Worked steps on an antibody Fv against a tRNA sulfurtransferase

The target is a tRNA sulfurtransferase from an unclassified member of the Porticoccaceae, an enzyme that acts on transfer RNA; the sequence used may be a single domain of it.

Target sequence: MASIETITQPQAEDIILDIRHPDETEQRPLIWTGNKIICLPFFQIVKHVNELDRRQSYLLYCEKGIMSRLHADSMQKSGFEKIAVFIPLP

The site combines a greasy centre with a charged, polar rim. Strand residues Ile38, Cys39 and Leu40 run into a loop of Pro41, Phe42, Phe43 and Gln44. Beside them, one helix offers Val46, Lys47, His48 and Glu51, and another Met67, Leu70, His71 and Ser74. His21 and Pro22 complete the surface.

The binder is an antibody Fv, a heavy-chain and a light-chain variable domain, numbered sequentially along each chain.

Starting design: VH: EVKLEESGGGLVQAGGSMKLSCVASGFTFSDAIMNWVRQSPEKGLEWVAEIGNNIFSYATHYAESVKGRFSISRDDSRSTVYLQMNNLRAEDTGIYYCTRDDQPGPYVMDYWGQGTSVTVSS VL: DIVLTQSPASLAVSPGQRATISCRPSESFNYLGVNNLNWFQQKPGQPPKLLIYAASYRASGVPARFTGSGSGTDFSLNIHPMEEDDIAMYFCQQDLTPLETFGGGTKLEIK

Co-folded model of the target and the binder:
């Protein structure tokens, strides 16, 4: 199994999945342009993961990357071809 | 203000068909996952069907009790979700609620309509 | 296929006291540190209203006297202090899987 990469510079086709709790997203919005951002709270990923396009590139975002890495690993094992963690530089 | 307004219920004979509608306003409908939930005295609350948004490829899911007989659909341009009910049975009698799993919310049923009553007679 | 067993079926509580309602799923809900169990209140003639999601998070506008707790196969809704306005049916619901299910409900009354 390949380890999950950390990405600081997304490619144009990457979709960012913001998996934070909605309270955190509202309080500290992810400010990023150039990529589609989808909010999918971490506690809803399991229910909806099989409805996502497995060939699409997804970058999982949370503030420290810890929950993102756990979920990205789970999604990779479920057959997602292009998955990584997004940690934008300050 | 979020609003969900169901319509199309009424009296129908067993084996018949009926189509329910739910018109939404006050939120970005195309981002929401939409559900139908029914309620009867005998069975309580029973989830019936779900339809995803474009992110989830408009995926549909059905309770086993209605699979093959009911069809959920949506028209994002009209902010409307539908439930086509075929081959109705007495056990389908109840109040049918439209509810949303909102984004960017927690994807939980945070708003429910007032419901539309469906009575299946023999 | 996940069965939610609520207890008690009916509960009478004096105003100012504590009401506790139990929900026991047939399978554990503790997945990656989160429990996918929600609570709804339904007053006569009204649709259900979301109170608690993900076991312990209060929905917007829900008073602090409503608290959810528990994990795995043992969840509870606590109402303290009990008020007359809290007379309703209470339902738990799981949304761990696309095939969602509800508990059978608990009727809460003033003693």
């Amino acid at each position: 199994m390949a380890s999950i990469e950390t990405i600081t510079q997304p490619q144009a086709e990457d979709i960012i999945l913001d998996i934070r709790h909605p309270d955190e997203t509202e309080q500290r919005p992810l400010i990023w342009t150039g990529n589609k951002i989808i909010c999918l709270p971490f506690f809803q990923i399991v229910k909806h993961v099989n409805e996502l396009d497995r060939r699409q590139s997804y970058l999982l975002y949370c503030e420290k990357g810890i929950m993102s890495r756990l979920h990205a690993d789970s999604m990779q094992k479920s057959g997602f071809e292009k998955i990584a963690v997004f940690i934008p530089l300050p | 203000e979020v609003k969900l307004e169901e319509s199309g219920g009424g009296l129908v004979q067993a084996g018949g068909s009926m189509k329910l509608s739910c018109v939404a306003s006050g939120f970005t409908f195309s981002d929401a996952i939409m559900n139908w939930v029914r309620q009867s005295p005998e069975k309580g609350l029973e989830w019936v069907a779900e339809i995803g948004n474009n992110i989830f490829s408009y995926a549909t899911h059905y309770a086993e009790s209605v699979k093959g007989r009911f069809s959920i659909s949506r028209d994002d341009s009209r902010s409307t979700v539908y439930l086509q009910m075929n081959n109705l049975r007495a056990e389908d009698t109840g109040i049918y609620y439209c509810t949303r799993d909102d984004q960017p919310g927690p994807y939980v049923m945070d708003y429910w309509g007032q419901g539309t009553s469906v009575t299946v007679s023999s | 296929d996940i069965v939610l067993t609520q207890s008690p079926a009916s509960l009478a509580v004096s105003p100012g006291q504590r009401a506790t309602i139990s929900c026991r799923p047939s399978e554990s809900f503790n997945y990656l540190g989160v429990n996918n169990l929600n609570w709804f209140q339904q007053k006569p003639g009204q649709p259900p209203k979301l109170l608690i999601y993900a076991a312990s998070y209060r929905a917007s506008g829900v008073p602090a006297r409503f608290t959810g707790s528990g994990s795995g196969t043992d969840f509870s809704l606590n109402i303290h202090p009990m008020e007359e306005d809290d007379i309703a049916m209470y339902f738990c619901q799981q949304d761990l899987t696309p095939l969602e299910t509800f508990g059978g409900g608990t009727k809460l009354e003033i003693k």

Every structure and every binding outcome below comes from computation; none has been measured in a laboratory. "The parent" means the best design so far, and each step is judged against it.

1. Problem: Heavy-chain F56G/P104E changes two loops of the parent. Phe56, in CDR-H2, packs on target His48, Glu51 and Leu52; Pro104, in CDR-H3, packs on target Cys39. What follows from removing one side chain and charging the other? Solution: The pair is predicted to be strongly deleterious, and the parent stays. The model does not place either new residue reliably, so new contacts cannot be read. Glycine has no side chain to fill phenylalanine's place, which probably costs greasy contact, but the two mutations are not separated here.

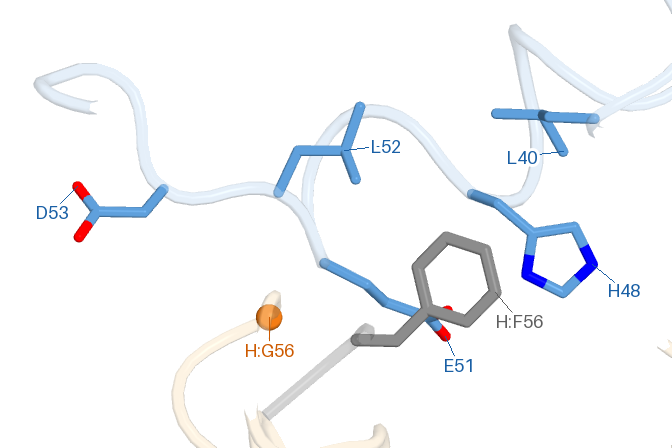
Close-up of heavy-chain F56G, old side chain gray and new one orange, with target Leu40, His48, Glu51, Leu52 and Asp53 in blue. The close-ups each come from a single predicted structure, whose polar contacts are dashed; the text goes by what most predictions agree on, which may be fewer bonds.

2. Problem: Heavy-chain F56L acts alone at the same CDR-H2 position, where Phe56 covers target His48, Glu51 and Leu52. Can a greasy side chain without a ring do the job? Solution: The mutation is predicted to be about neutral, so the parent is kept. Leu56 still packs on His48 and Glu51 but gives up Leu52, while heavy-chain Tyr107 newly packs on His48. Leucine is also bulky and nonpolar, which plausibly explains the small effect.

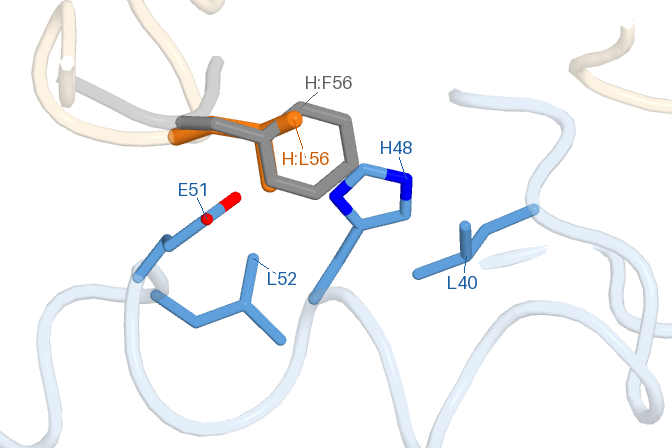
Close-up of heavy-chain F56L with target Leu40, His48, Glu51 and Leu52.

3. Problem: Heavy-chain N54S/Q103A is combined with light-chain N30F. Asn54 (CDR-H2) and Asn30 (CDR-L1) have no steady target contact, and Gln103 (CDR-H3) only grazes target Ile38 and Cys39. Does changing such peripheral residues matter? Solution: Together they are predicted to be beneficial, and this triple mutant becomes the new parent. None of the three new residues makes a steady target contact, so the contacts do not explain the gain, nor can it be assigned to any one mutation.

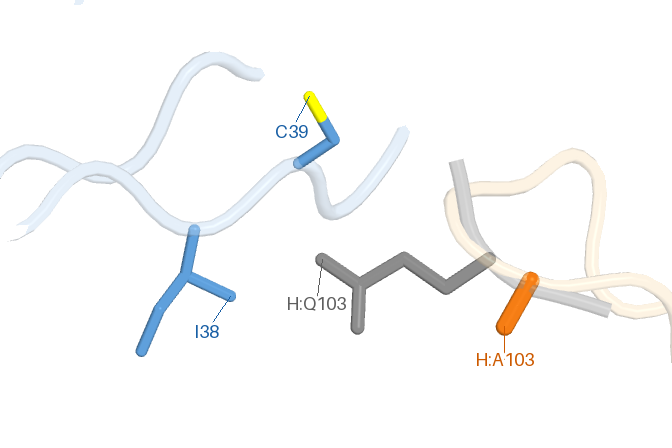
Close-up of heavy-chain Q103A with target Ile38 and Cys39.

4. Problem: Heavy-chain P106F/Y107E joins light-chain Y31L. In the parent, Pro106 (CDR-H3) packs on target Pro22 and Phe43, and its backbone hydrogen-bonds to Gln44. Its neighbour Tyr107 packs on Leu40, Pro41 and Gln44, its side chain hydrogen-bonds to the backbone of Cys39, and its own backbone bonds to Gln44. Tyr31 (CDR-L1) packs on Val46 and hydrogen-bonds to Ser74. How does the trio fare? Solution: It is expected to hurt binding, and the parent remains. Phe106 spreads over target Cys39, Leu40, Pro41 and Phe43, and Leu31 keeps Val46, but Glu107 holds no steady contact. A charged side chain probably suits this greasy patch poorly, though the trio does not isolate that effect.

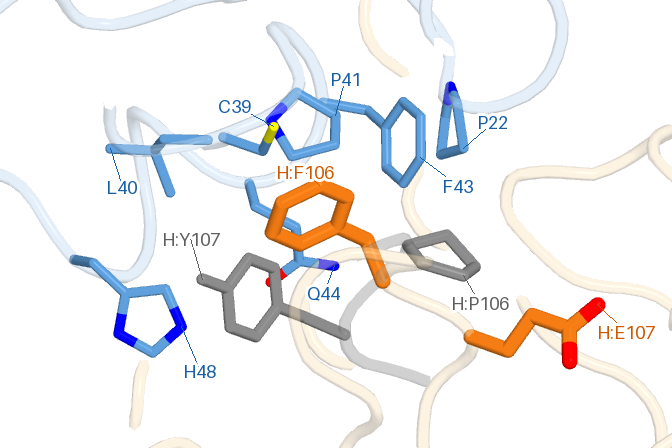
Close-up of heavy-chain P106F/Y107E with target Pro22, Cys39, Leu40, Pro41, Phe43, Gln44 and His48.

5. Problem: Heavy-chain F56H comes with light-chain Y53S/Y57E. Phe56 again covers target His48, Glu51 and Leu52. Light-chain Tyr53, a framework residue, packs on His21 and Phe43 and hydrogen-bonds to His21; Tyr57 (CDR-L2) packs on His21. Can more polar or smaller groups replace three aromatic ones? Solution: The combination is predicted to be strongly deleterious, leaving the parent in place. No reliable placement emerges for the new residues. Loss of large aromatic surface is a likely factor, but the share of each mutation is unknown.

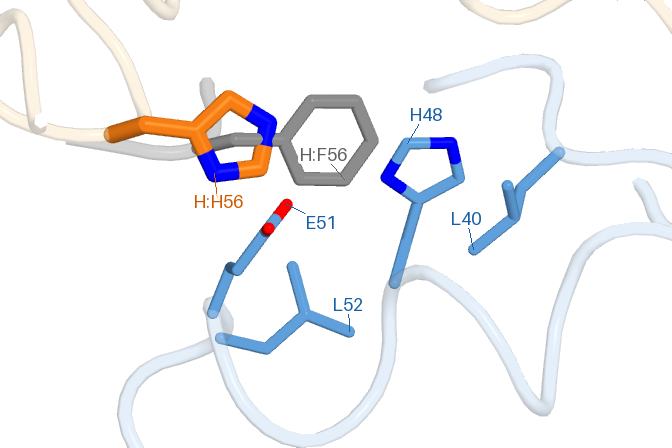
Close-up of heavy-chain F56H, the variant laid onto the earlier design's pose, with target Leu40, His48, Glu51 and Leu52.

6. Problem: Heavy-chain Y107S trims the CDR-H3 tyrosine that packs on target Leu40, Pro41 and Gln44 and bonds to the backbone of Cys39. How much does the ring matter if a hydroxyl remains? Solution: The mutation is predicted to be deleterious, and the parent stands. Ser107 keeps its backbone hydrogen bond to Gln44 and packs there, but no longer reaches the other residues. Neighbouring Pro106 also loses Pro22, Phe43 and its bond to Gln44, while heavy-chain Ile33 gains His48. Serine is probably too small to cover the patch.

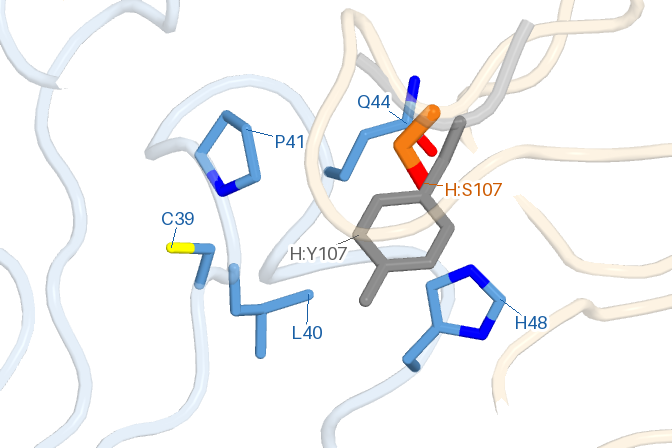
Close-up of heavy-chain Y107S with target Cys39, Leu40, Pro41, Gln44 and His48.

7. Problem: Heavy-chain F56Y adds only a hydroxyl to the ring that packs on target His48, Glu51 and Leu52. Is that a small change in effect as well as in size? Solution: No: it is predicted to be strongly deleterious, and the parent is unchanged. Tyr56 retains all three contacts, yet heavy-chain Tyr107 loses Leu40, Pro41 and its hydrogen bond to the backbone of Cys39. The added polar group may be poorly accommodated, disturbing the neighbouring loop.

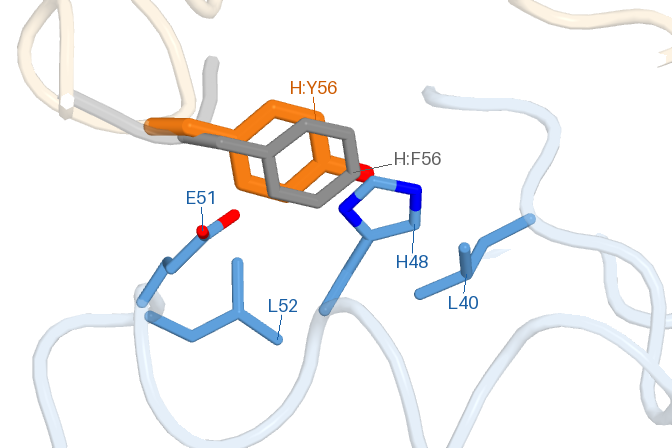
Close-up of heavy-chain F56Y with target Leu40, His48, Glu51 and Leu52.

8. Problem: Light-chain V34A/N36S shortens two CDR-L1 residues. Val34 packs on target Phe42 and Phe43, and Asn36 hydrogen-bonds to the backbone of Phe43. Do smaller side chains still serve? Solution: The pair is expected to help, and it becomes the new parent. Ala34 and Ser36 preserve the listed contacts. Elsewhere, heavy-chain Phe56 gains Leu40, and light-chain Leu32 gains packing on Ser74 and a backbone hydrogen bond to His71. Less bulk may let the surfaces settle together better, but the two mutations share the credit.

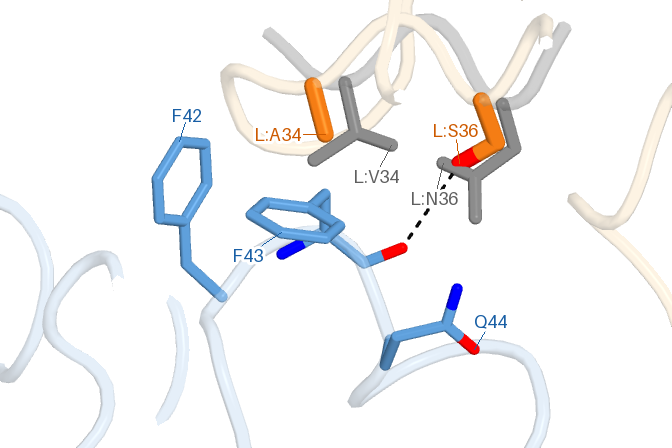
Close-up of light-chain V34A/N36S with target Phe42, Phe43 and Gln44.

9. Problem: Heavy-chain Y107H swaps the CDR-H3 tyrosine, with its contacts to target Cys39, Leu40, Pro41 and Gln44, for a smaller, more polar ring. Is any aromatic ring enough? Solution: Apparently not; the mutation is predicted to be strongly deleterious, and the parent holds. His107 only brushes Gln44. Light-chain Asp95 trades its hydrogen bond to Gln44 for packing on Lys47, while heavy-chain Pro104 gains Cys39 and light-chain Tyr31 gains a hydrogen bond to Ser74. These gains evidently do not compensate for the lost tyrosine contacts.

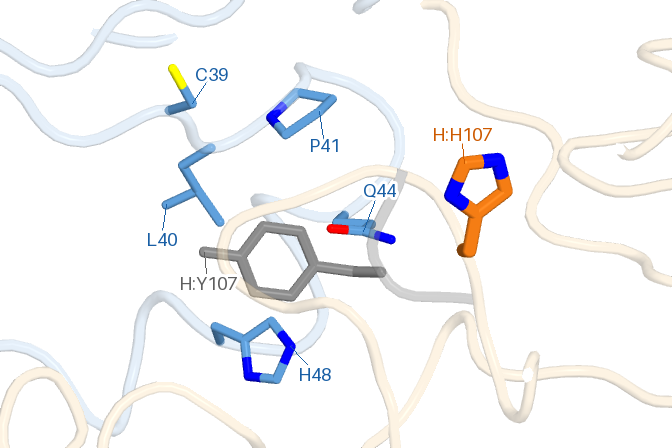
Close-up of heavy-chain Y107H with target Cys39, Leu40, Pro41, Gln44 and His48.

10. Problem: Heavy-chain G105P is paired with light-chain Y31R. Gly105 (CDR-H3) lightly touches target Pro22 and Pro41; Tyr31 (CDR-L1) packs on Val46. What do a stiffer residue and a positive charge do? Solution: Together they are predicted to be roughly neutral, so the parent carries on. Pro105 packs on Cys39 and Pro41, but heavy-chain Tyr107 loses Pro41 and its bond to the backbone of Cys39. Arg31 just grazes Val46. Gains and losses may offset each other.

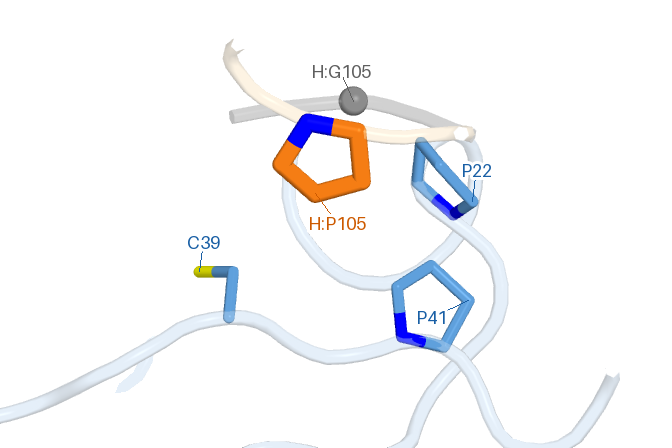
Close-up of heavy-chain G105P with target Pro22, Cys39 and Pro41.

11. Problem: Heavy-chain Y107E is combined with light-chain D95T. Tyr107 makes its usual contacts with target Cys39, Leu40, Pro41 and Gln44, and Asp95 (CDR-L3) hydrogen-bonds to Gln44. Can other polar groups take over? Solution: The pair is predicted to be strongly deleterious, and the parent is retained. Glu107 keeps Gln44, through packing and a backbone hydrogen bond, and gains a hydrogen bond to His48. Thr95 scarcely meets Gln44 and Lys47, though light-chain Tyr31 gains a bond to Ser74. Lost greasy contact at position 107 is a probable contributor, with the role of D95T unresolved.

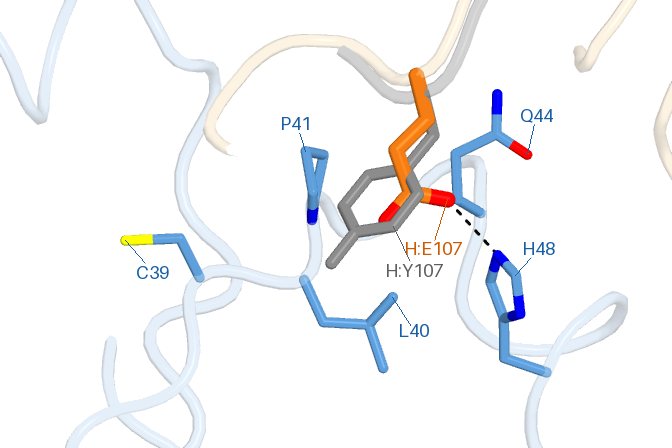
Close-up of heavy-chain Y107E with target Cys39, Leu40, Pro41, Gln44 and His48.

12. Problem: Light-chain Y31E now stands alone, replacing the CDR-L1 tyrosine that packs on target Val46. Does a negative charge work here? Solution: It is expected to hurt, and the parent stays. Glu31 has no steady contact. Heavy-chain Phe56 loses Leu40 and light-chain Ala34 loses Phe42, while heavy-chain Ser57 gains a hydrogen bond to the backbone of Glu51. A short, charged side chain probably cannot replace the tyrosine's cover over a greasy valine.

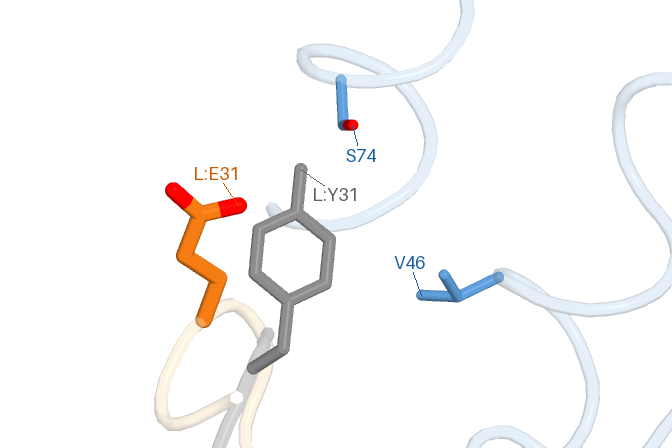
Close-up of light-chain Y31E with target Val46 and Ser74.

13. Problem: Heavy-chain D101F removes a CDR-H3 aspartate that forms a salt bridge with target Lys47. Is the charge indispensable? Solution: The mutation is predicted to be about neutral, and the parent is kept. Phe101 packs on Lys47 and His48, and heavy-chain Tyr107 also gains His48. Broader packing plausibly makes up for the lost charge pairing.

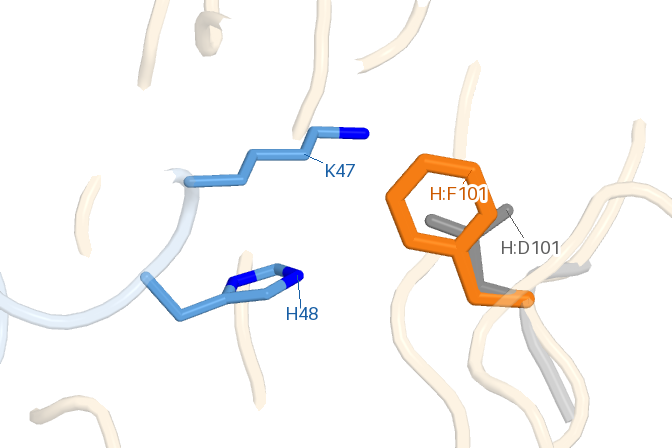
Close-up of heavy-chain D101F with target Lys47 and His48.

14. Problem: Light-chain F29L alters a CDR-L1 residue with no steady target contact. Can it matter to binding? Solution: It is predicted to be beneficial, and the mutant becomes the new parent. Leu29 makes no steady contact either, so the contacts leave the gain unexplained.

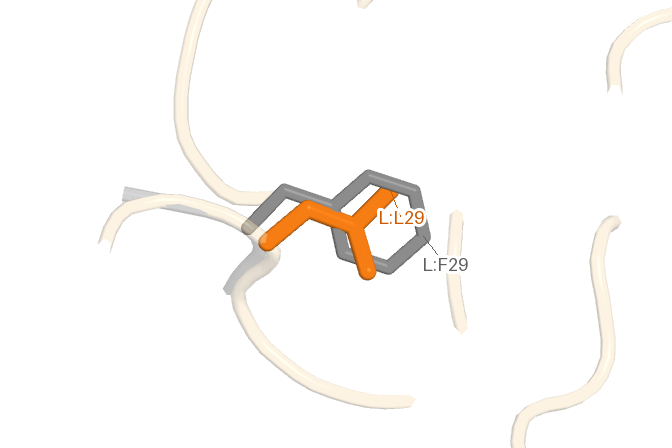
Close-up of light-chain F29L, with no target residue close enough to be drawn.

15. Problem: Light-chain Y53V replaces the framework tyrosine that packs on target His21 and Phe43 and hydrogen-bonds to His21. Is greasy character sufficient? Solution: The mutation is predicted to be strongly deleterious, so the parent remains. Val53 keeps Phe43 but loses His21. In the heavy chain, Tyr107 drops Leu40, Pro41 and the backbone of Cys39, although Pro104 gains Ile38 and the backbones of Gly105 and Pro106 gain hydrogen bonds to Cys39 and Gln44. Valine is smaller and cannot hydrogen-bond through its side chain, which probably explains the loss at His21.

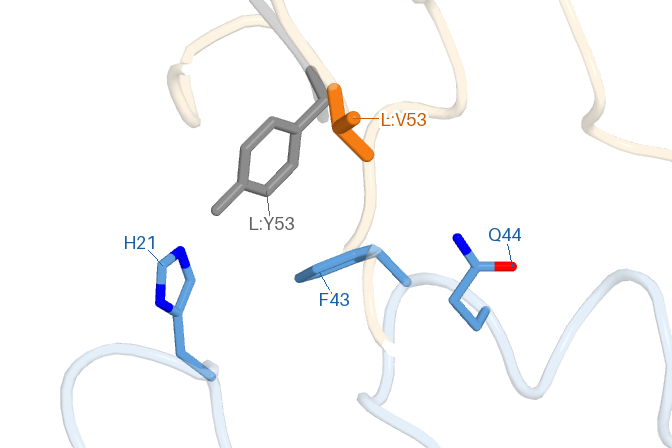
Close-up of light-chain Y53V with target His21, Phe43 and Gln44.

16. Problem: Heavy-chain Y107N offers a compact polar group in place of the tyrosine that contacts target Cys39, Leu40, Pro41 and Gln44. Does it suffice? Solution: It is predicted to be deleterious, and the parent is unaltered. Asn107 packs only on Gln44. With neither the size nor the ring of tyrosine, it likely leaves the greasy part of the patch uncovered.

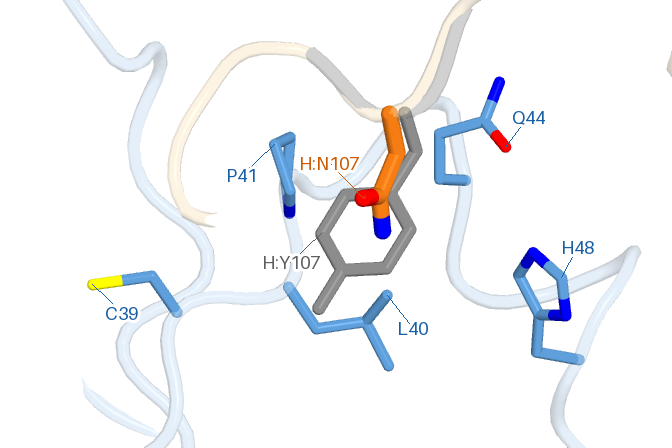
Close-up of heavy-chain Y107N with target Cys39, Leu40, Pro41, Gln44 and His48.

17. Problem: Light-chain L32I/P98E touches two loops. Leu32 (CDR-L1) packs on target Leu70, His71 and Ser74, with a backbone hydrogen bond to His71; Pro98 (CDR-L3) lightly meets Lys47 and Glu51. What is the net effect? Solution: The pair is predicted to be near neutral, and the parent stays. Ile32 keeps Leu70 and His71 but loses Ser74 and the backbone bond. Glu98 lies near the like-charged Glu51. Heavy-chain Tyr107 gains His48 and light-chain Tyr31 gains a bond to Ser74, whereas heavy-chain Phe56 loses Leu40. Isoleucine's similar size and greasiness may limit the cost.

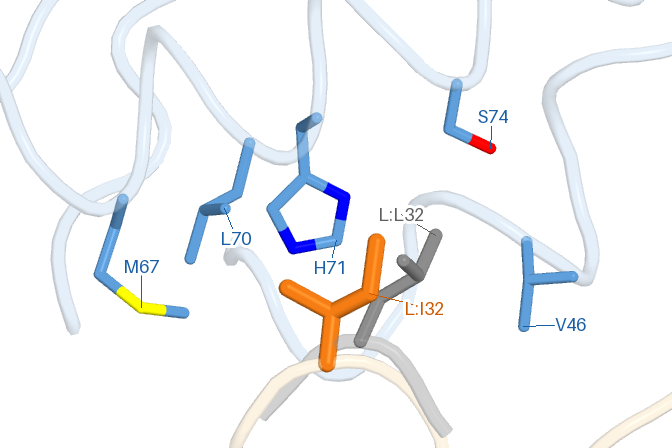
Close-up of light-chain L32I with target Val46, Met67, Leu70, His71 and Ser74.

18. Problem: Light-chain A34V/D95E/E100W alters three contact residues. Ala34 packs on target Phe42 and Phe43, Asp95 hydrogen-bonds to Gln44, and Glu100 (CDR-L3) packs on and forms a salt bridge with Lys47. Can bulkier groups improve on them? Solution: The trio is predicted to be strongly deleterious, and the parent is retained. Val34 keeps both phenylalanines, Glu95 keeps Gln44 and adds a salt bridge with Lys47, and Trp100 packs on Lys47 without the charge pairing. Heavy-chain His61 gains packing on Glu51, but light-chain Tyr53 loses its packing on His21. The added bulk may fit poorly, though no single mutation can be blamed.

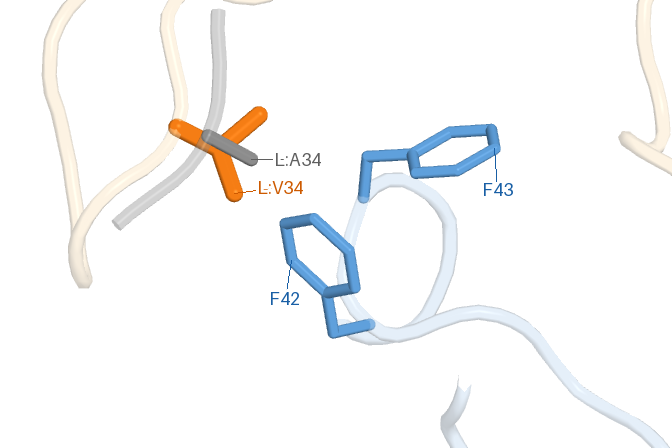
Close-up of light-chain A34V with target Phe42 and Phe43.

The overall best is the parent set at step 14, with heavy-chain N54S/Q103A and light-chain F29L/N30F/V34A/N36S. It is predicted to be far better than the starting design.

Final design: VH: EVKLEESGGGLVQAGGSMKLSCVASGFTFSDAIMNWVRQSPEKGLEWVAEIGNSIFSYATHYAESVKGRFSISRDDSRSTVYLQMNNLRAEDTGIYYCTRDDAPGPYVMDYWGQGTSVTVSS VL: DIVLTQSPASLAVSPGQRATISCRPSESLFYLGANSLNWFQQKPGQPPKLLIYAASYRASGVPARFTGSGSGTDFSLNIHPMEEDDIAMYFCQQDLTPLETFGGGTKLEIK

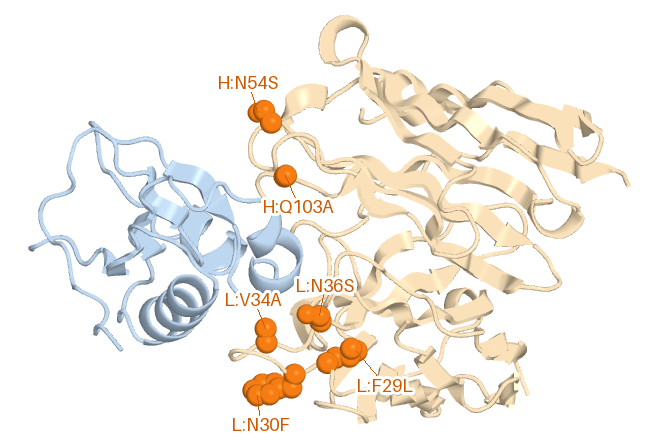
The whole final complex, target pale blue and binder pale orange, with the side chains that differ from the start as orange spheres.

What this target wants from a binder, as far as the predictions go, is greasy and aromatic cover at the centre with matched polar contacts around it. Heavy-chain position 107 favors tyrosine, which combines packing on Leu40 and Pro41 with a hydrogen bond to the backbone of Cys39. Serine, asparagine and histidine each do worse alone, and glutamate does worse in both combinations tried. Heavy-chain position 56 favors a nonpolar side chain: phenylalanine and leucine rank alike, while tyrosine is strongly disfavored.

In the light chain, Tyr53 is best kept for His21 and Phe43, since valine alone is costly. Position 31 should avoid glutamate; arginine is tolerated alongside G105P. Small residues at positions 34 and 36 are favored as a pair, and leucine is favored at position 29 for reasons the contacts do not show.

Around target Lys47, negative charge is a natural match, supplied by heavy-chain Glu50 and Asp101 and light-chain Glu100. Yet phenylalanine at heavy-chain position 101 ranks about the same, Glu50 is never varied, and Glu100 is changed only in a combination. The evidence for these charges is therefore suggestive at most. The same caution applies to light-chain Asp95, whose replacements appear only alongside other mutations. The predictions favor preserving the tyrosine contacts first, and testing combined mutations singly before drawing lessons from them.